Mutating a minibinder against a BLUF domain-containing protein

The target is a BLUF domain-containing protein from the Rhizobium/Agrobacterium group.

Target sequence: MPLYKLLYRSDVSLKGSQDDVDRQIGDIVRSSALSNSNVGLTGALIASEGVFIQALEGPLPALEATFEKICQDLRHKRVSLIELAAAEERTFSEWSMARVHDGVAMLAPFTVSNNKDASRLDASLIKTLVTSMRHLLLVG

Starting binder sequence: MSEEEKAKRKAKLEAELEEEKSIKDVLRDKKEAQDDETDEEESEEVLEQIMDVLNRIIEIIIQLQALQ

The two are predicted to dock like this:
Amino acid sequence: MPLYKLLYRSDVSLKGSQDDVDRQIGDIVRSSALSNSNVGLTGALIASEGVFIQALEGPLPALEATFEKICQDLRHKRVSLIELAAAEERTFSEWSMARVHDGVAMLAPFTVSNNKDASRLDASLIKTLVTSMRHLLLVG
Amino acid sequence: MSEEEKAKRKAKLEAELEEEKSIKDVLRDKKEAQDDETDEEESEEVLEQIMDVLNRIIEIIIQLQALQ
């Protein structure tokens, strides 16, 4: 079955204290894992410095449908699509959705507010980010 | 600014959104038909076209949200 990958960033739009926001992110991760399992998606999510960065992998129709729902979700804003590409293998095969909590190097280029420059990050930087996310999930 | 003008702009944006979704469905079908083909360059071009459509959809959604 053909495999595709998608990466996006957005600004977090959640209310409450830091603890309230962290709990809501946990809820998002859990519900995303259930939804992804049903449609054959895997992935990982960073929620840090007021931004979401999410990687998704799977069949193209499922990625498109899921991303359209993501764009309409009011829990974030200024969605910017960074990558849509064919993939040889899943980076996050063990997880329908997992949260990468902390320690990701190279976040700064991805935390920029939604604009044209943020959506044109090069492939090498994207690969470094995604590889770092997998590393953190495996050791943490 | 007026409620009538907002409604007309909303309807126009919704029509544009549906048009972009239709284009995306055609491109996805084209890409899936190509997945077993050896023409790697043509296949990558279709993915870029799909990404362009998704970016236009994002812009339309932003404009729709701004009308609220």

All structures and effects on binding described here are computed predictions, not measurements.

1. Q: Binder Lys31, in the first helix, hydrogen-bonds to target Tyr4 and rests against Tyr4 and Leu60. Binder Leu47, in the second helix, covers target Tyr4, Leu84, Ala85 and Ala86. How does Lys31Arg/Leu47Lys compare with the starting design?
A: It ranks far worse. The model cannot place this binder reliably, so no new contacts can be assigned. A charge on a largely nonpolar patch is a plausible cause, but the two mutations are not separated here.

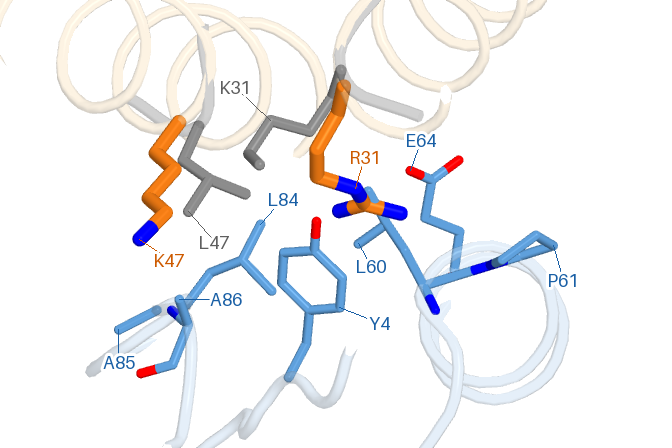
Leu47Lys and Lys31Arg laid onto the starting pose near target Tyr4, Leu60 and Leu84, with old side chains gray, new ones orange and target residues blue. Only one of the repeated predictions is pictured each time, with dashes for its possible hydrogen bonds; only those that persist from model to model count as bonds in the text.

2. Q: Binder Asp35, in a loop, touches target Pro2 and, like Lys31, hydrogen-bonds to Tyr4. With Leu47 on the target's strands, what does Lys31Leu/Asp35Glu/Leu47Glu do?
A: Predicted affinity decreases. Leu31 touches only Tyr4 and Glu35 only Pro2. Glu47 meets Tyr4 and Ala85 and hydrogen-bonds to the Ala86 backbone, but leaves Leu84. That new bond probably cannot repay the lost packing and both lost bonds to Tyr4.

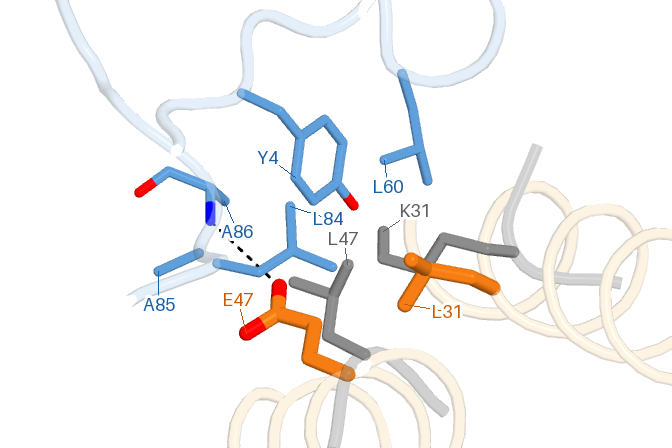
Leu47Glu and Lys31Leu with target Tyr4, Leu60 and Leu84 to Ala86.

3. Q: In the binder's second helix, Met51 lies along the target strand from Leu81 to Leu84, and Ile58 contacts target Phe67 and Cys71. Asp35 meets target Pro2 and Tyr4. How does Asp35Met/Met51Gln/Ile58Phe fare?
A: It ranks lower, so the starting sequence remains the working design. Met35 finds no lasting partner. Gln51 hydrogen-bonds to the backbone of Leu81 and Leu84 but loses Ile82, while Phe58 reaches Cys71, Arg78 and Val79 without Phe67. Any of these losses could contribute.

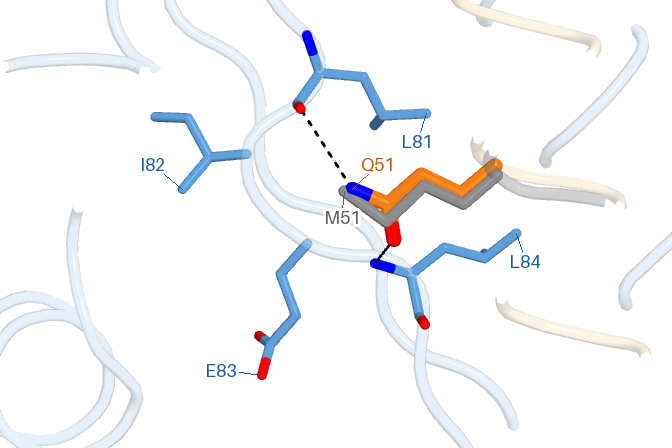
Met51Gln beside target Leu81 to Leu84.

4. Q: Binder Lys24, in the first helix, leans on target Glu64 and forms salt bridges with Glu64 and Glu68. What is the effect of Lys24Arg?
A: It is expected to enhance affinity and becomes the working design. Arg24 still leans on Glu64 but bridges only to Glu68, which binder Lys21 now also pairs with. Arginine's broad charged group may suit this acidic helix face. The contacts explain the gain only partly, since both hydrogen bonds to Tyr4 and the Ile58 contact with Cys71 disappear.

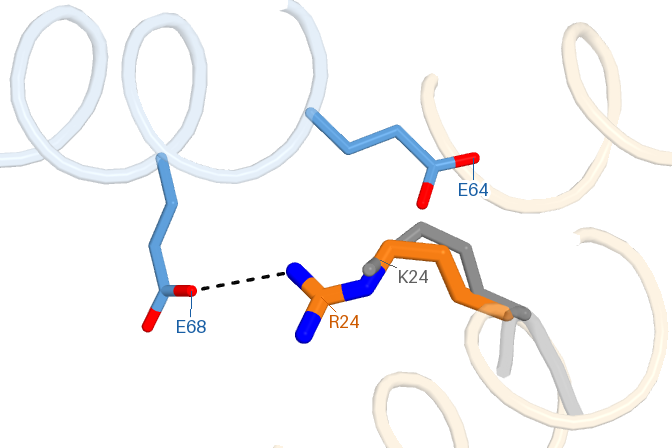
Lys24Arg with target Glu64 and Glu68.

5. Q: Binder Lys21, in the first helix, pairs with target Glu68. In the second, Ile50 touches target Leu84 and Met51 spans Leu81 to Leu84. What follows from Lys21Glu/Ile50Leu/Met51Ile?
A: Predicted affinity decreases sharply. Glu21 sets a negative charge near Glu68, and Ile51 retains only Leu84. Leu50 adds Leu60 and Glu64 to its contacts, but charge repulsion and poorer coverage of the strand probably outweigh that.

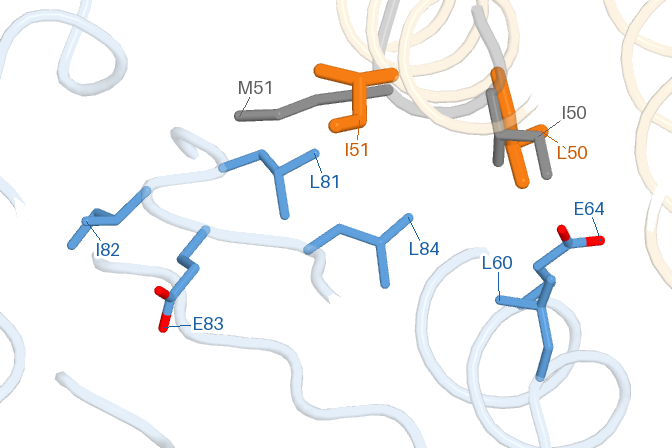
Met51Ile and Ile50Leu with target Leu60, Glu64 and Leu81 to Leu84.

6. Q: In the binder's first helix, Lys31 rests on target Tyr4 and Leu60, and Glu32 on Pro61. How does Lys31Arg/Glu32Arg rank?
A: Far below the working design. Arg31 hydrogen-bonds to Tyr4 but leaves Leu60, and Arg32 has no stable contact. Losing touch with Leu60 and Pro61 may loosen this end of the helix, though such modest changes hardly explain so large a drop.

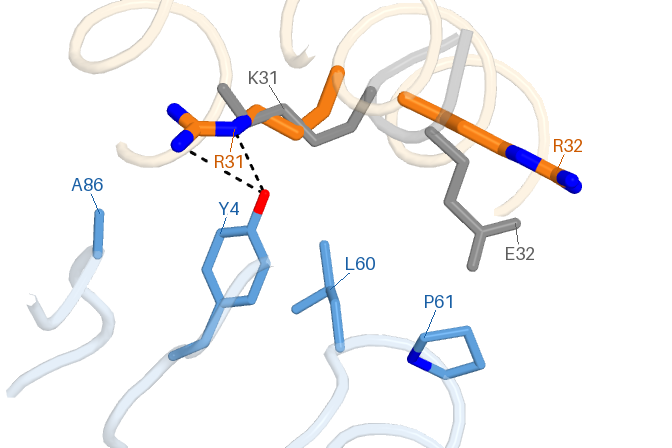
Lys31Arg and Glu32Arg with target Tyr4, Leu60 and Pro61.

7. Q: Binder Arg24 touches target Glu64 and bridges to Glu68, while binder Glu37, in a loop, has no lasting target contact. What does Arg24Lys/Glu37Asp do?
A: It is expected to hurt binding. Lys24 bridges to both glutamates, but binder Lys21 loses its bridge to Glu68, and Asp37 remains clear of the target. This largely reverses design 4 and supports a preference for arginine at 24.

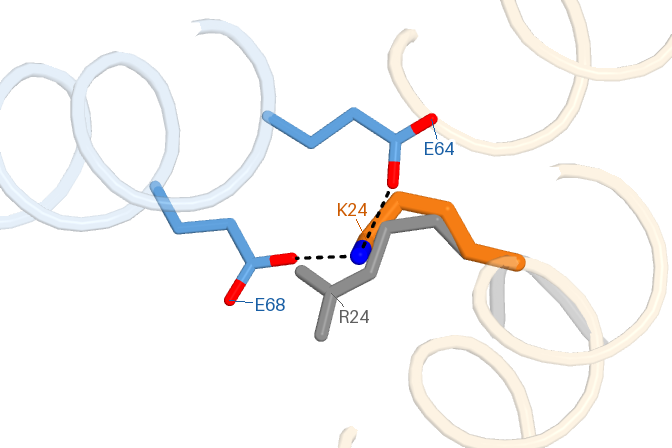
Arg24Lys with target Glu64 and Glu68.

8. Q: Binder Arg28, in the first helix, lies across target Leu60, Pro61 and Glu64 and forms a salt bridge with Glu64. Arg24 bridges to Glu68. What happens with Arg24Tyr/Arg28Tyr?
A: The design ranks much worse, and no dependable binding arrangement emerges. Two bulky, neutral rings replace two flexible cations facing an acidic surface, so lost charge pairing, crowding or both may be responsible.

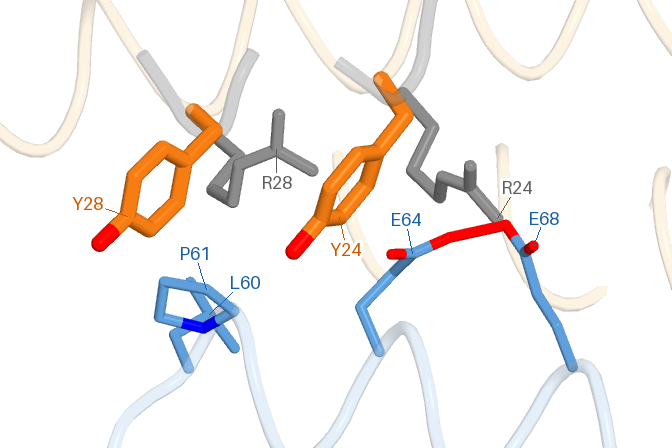
Arg28Tyr and Arg24Tyr with target Leu60, Pro61, Glu64 and Glu68.

9. Q: Binder Ile58 now sits against target Phe67 and Val79. How does Ile58Phe fare alone?
A: Predicted affinity decreases. Phe58 touches Cys71 and Val79 but loses Phe67, as in design 3. At the other end of the interface, binder Glu32 leaves Pro61. The ring may be too large for this site and shift the binder.

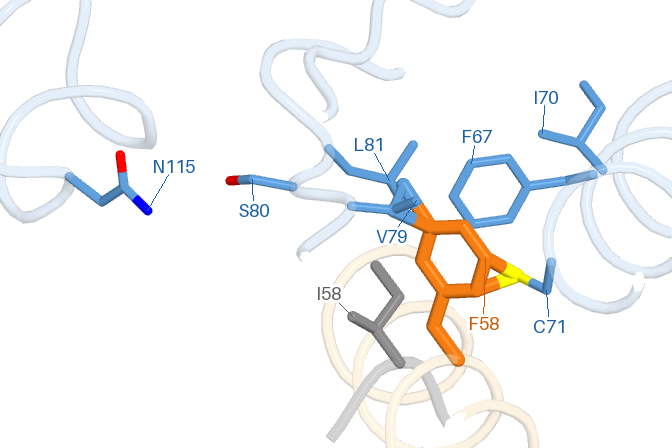
Ile58Phe with target Phe67, Cys71, Val79 and Leu81.

10. Q: Binder Arg28 covers target Leu60 and Pro61 and pairs with Glu64, and Ile58 touches Phe67 and Val79. What is the result of Arg28Thr/Ile58Val?
A: It ranks higher, and both mutations enter the working design. Thr28 keeps the same neighbors, with a hydrogen bond to Glu64 replacing the salt bridge. Val58 holds only Phe67. Smaller side chains may let the helices seat more comfortably, but neither mutation can be credited alone.

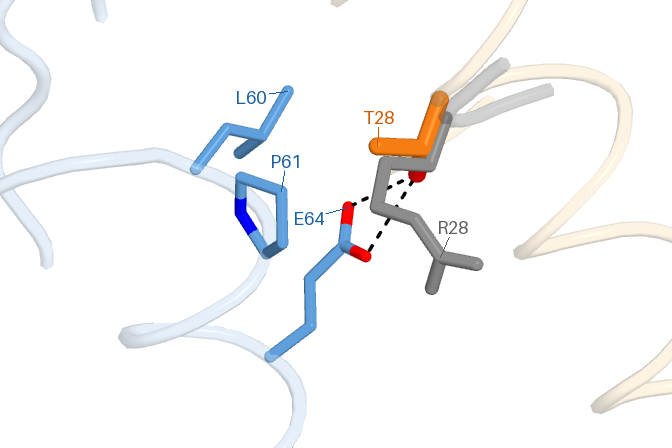
Arg28Thr with target Leu60, Pro61 and Glu64.

11. Q: In the binder's second helix, Ile50 contacts target Leu84, and Leu54 contacts Phe67 and Leu81. What does Ile50His/Leu54Met do?
A: It is expected to reduce affinity greatly. His50 adds Leu60 and a hydrogen bond to Glu64, and Met54 also reaches Glu64. Meanwhile binder Thr28 loses Pro61 and Leu47 loses Tyr4. A polar ring among leucines may be costly and displace its neighbors, although Met54 could share the responsibility.

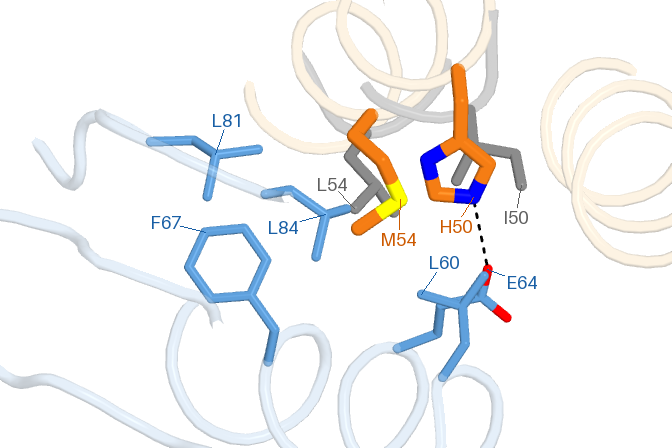
Leu54Met and Ile50His with target Leu60, Glu64, Phe67, Leu81 and Leu84.

12. Q: Binder Met51 now touches target Leu81, Glu83 and Leu84, while binder Leu64, late in the second helix, has no persistent target contact. How does Met51His/Leu64Ile rank?
A: About the same, and the working design is unchanged. His51 keeps the same partners, and Ile64 stays off the target. Position 51 seems able to accept a polar ring that still covers the strand.

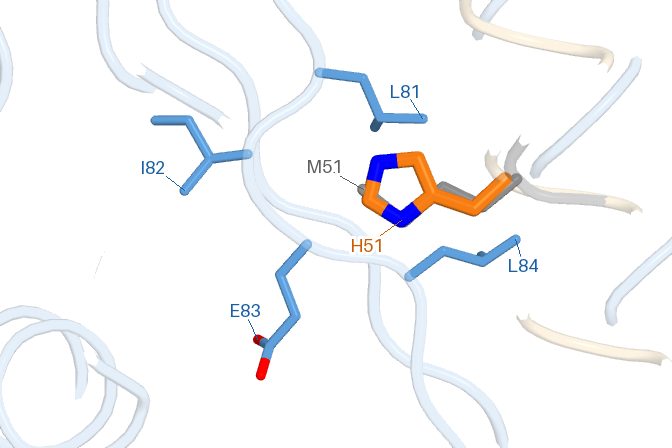
Met51His beside target Leu81 to Leu84.

13. Q: Binder Lys31 lies against target Tyr4 and Leu60. What does Lys31Arg do by itself?
A: Predicted affinity is essentially unchanged, and Lys31 stays. Arg31 keeps both contacts and adds a hydrogen bond to Tyr4, which apparently brings little. This points toward Leu47Lys in design 1 and Glu32Arg in design 6 as the costly mutations, though the surrounding sequence differed there.

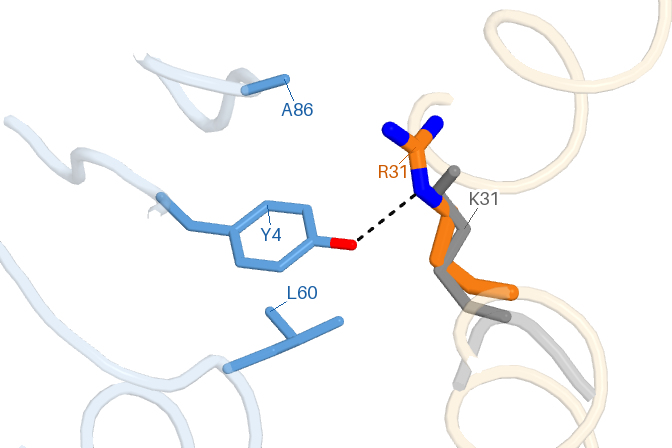
Lys31Arg with target Tyr4, Leu60 and Ala86.

14. Q: Binder Leu47 contacts target Tyr4, Leu84 and Ala85, and Arg24 faces Glu64 and Glu68. How does Arg24Lys/Leu47Thr fare?
A: It ranks far lower. Lys24 bridges to both glutamates, while Thr47 reaches only Leu84. The drop exceeds that of design 7, which also carried Arg24Lys, suggesting that threonine is too short and polar to replace leucine here.

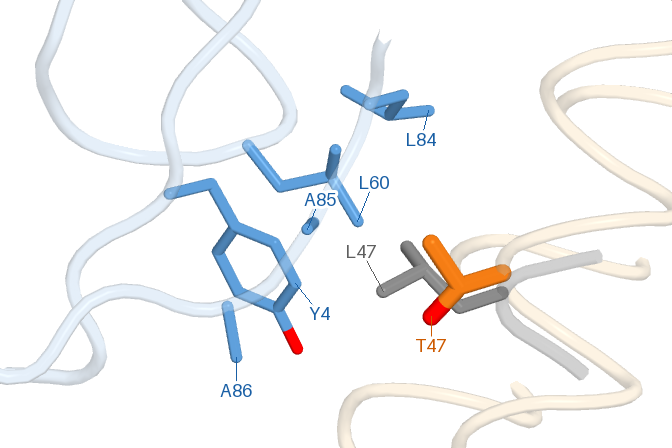
Leu47Thr with target Tyr4, Leu60 and Leu84 to Ala86.

15. Q: Binder Ile50 has target Leu84 as its only steady partner. What is the effect of Ile50Gly?
A: It is expected to hurt binding badly. Gly50 scarcely reaches Leu84, and binder Lys21 loses its salt bridge to Glu68. Removing the side chain probably leaves a gap, and glycine also tends to destabilize helices. A short contact list need not mean a minor role.

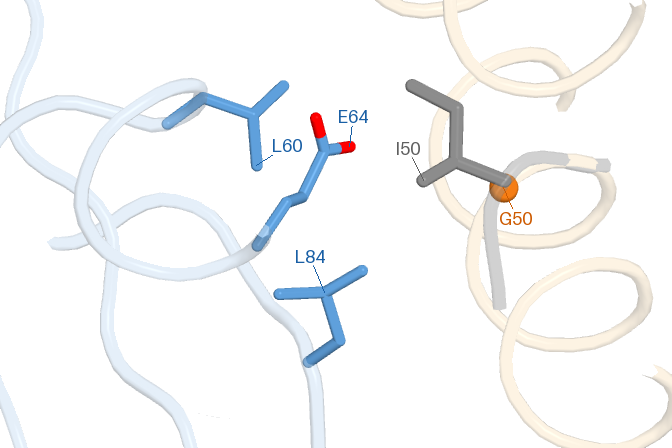
Ile50Gly with target Leu60, Glu64 and Leu84.

16. Q: Along the binder's second helix, Glu48 has no lasting target contact, Met51 touches target Leu81, Glu83 and Leu84, and Gln65 hydrogen-bonds to the backbone of target Cys71. What does Glu48Ala/Met51Phe/Gln65Asn do?
A: Predicted affinity increases, and all three mutations join the working design. Ala48 remains off the target, Phe51 adds Ile82, and Asn65 keeps the backbone bond while gaining Leu74. Binder Val58 picks up Cys71 and Val79, though Leu54 loses Phe67. Fuller nonpolar packing is a likely reason, but the individual contributions are unknown.

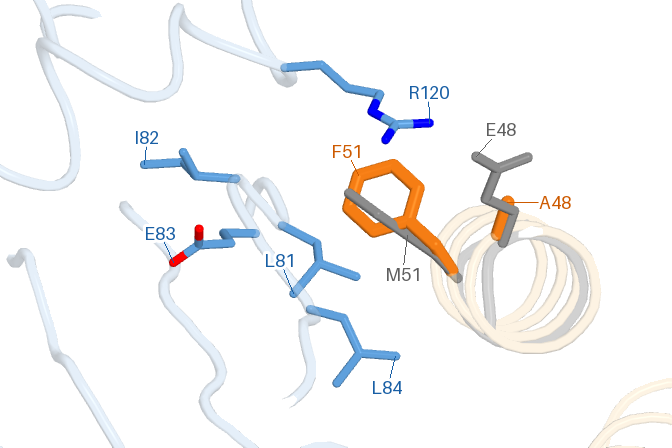
Met51Phe and Glu48Ala with target Leu81 to Leu84 and Arg120.

17. Q: Binder Lys21 rests against target Glu68 and forms a salt bridge with it. How does Lys21Arg compare?
A: It ranks about level, so Lys21 is retained. Arg21 preserves the bridge without the close packing. Binder Ile61 gains Glu68, while Val58 loses Cys71 and Val79. Either positive side chain appears adequate here.

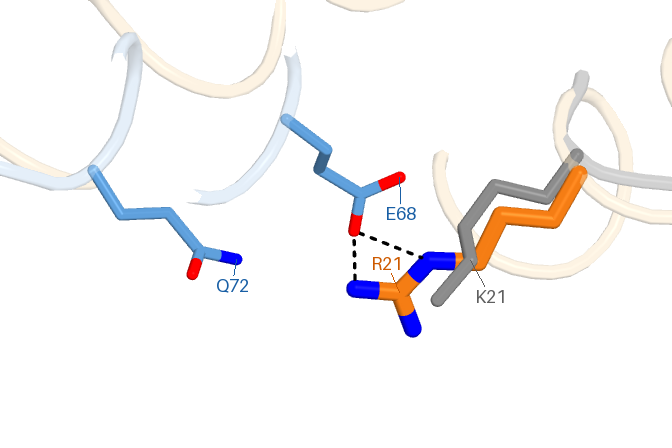
Lys21Arg with target Glu68 and Gln72.

The best design overall is design 16, which ranks far better than the start and has a confidently predicted interface. It carries Lys24Arg/Arg28Thr/Glu48Ala/Met51Phe/Ile58Val/Gln65Asn.

Final binder sequence: MSEEEKAKRKAKLEAELEEEKSIRDVLTDKKEAQDDETDEEESEEVLAQIFDVLNRIVEIIIQLNALQ

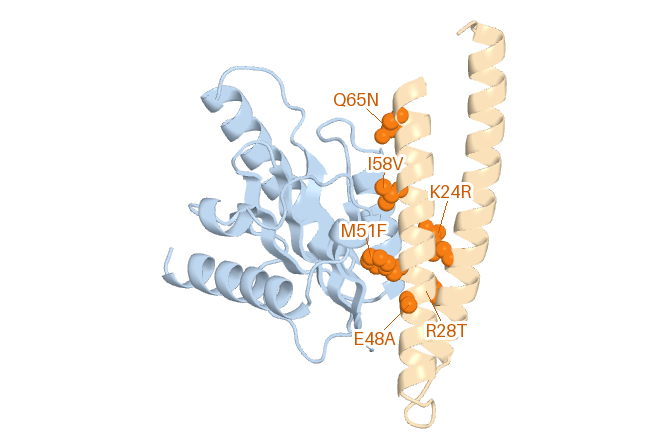
The final complex, with the target pale blue, the binder pale orange and side chains that differ from the start shown as orange spheres.

Against this target, the predictions favor a nonpolar face on the binder's second helix. Leu47 covers target Tyr4, Leu84 and Ala85, with Ile50 on Leu84 and Leu54 on Leu81. Position 51 suits a side chain that spans target Leu81 to Leu84, phenylalanine in the best design. Position 58 suits a compact aliphatic residue such as valine near target Phe67, Cys71 and Val79. Beyond it, Ile61 meets target Cys71 and Gln72, and Asn65 bonds to the Cys71 backbone.

On the first helix, the predictions favor positive charge toward target Glu68: lysine or arginine at 21, and arginine at 24. Position 28 needs no charge, as threonine can hydrogen-bond to target Glu64. Lysine or arginine serves at 31 against target Tyr4 and Leu60, with Glu32 beside Pro61.

The predictions disfavor glycine at 50 and phenylalanine at 58. On evidence from combined mutations, they also argue against charged or small polar residues at 47, histidine at 50, glutamate at 21, arginine at 32 and paired tyrosines at 24 and 28. Extra hydrogen bonds are not expected to make up for lost nonpolar packing.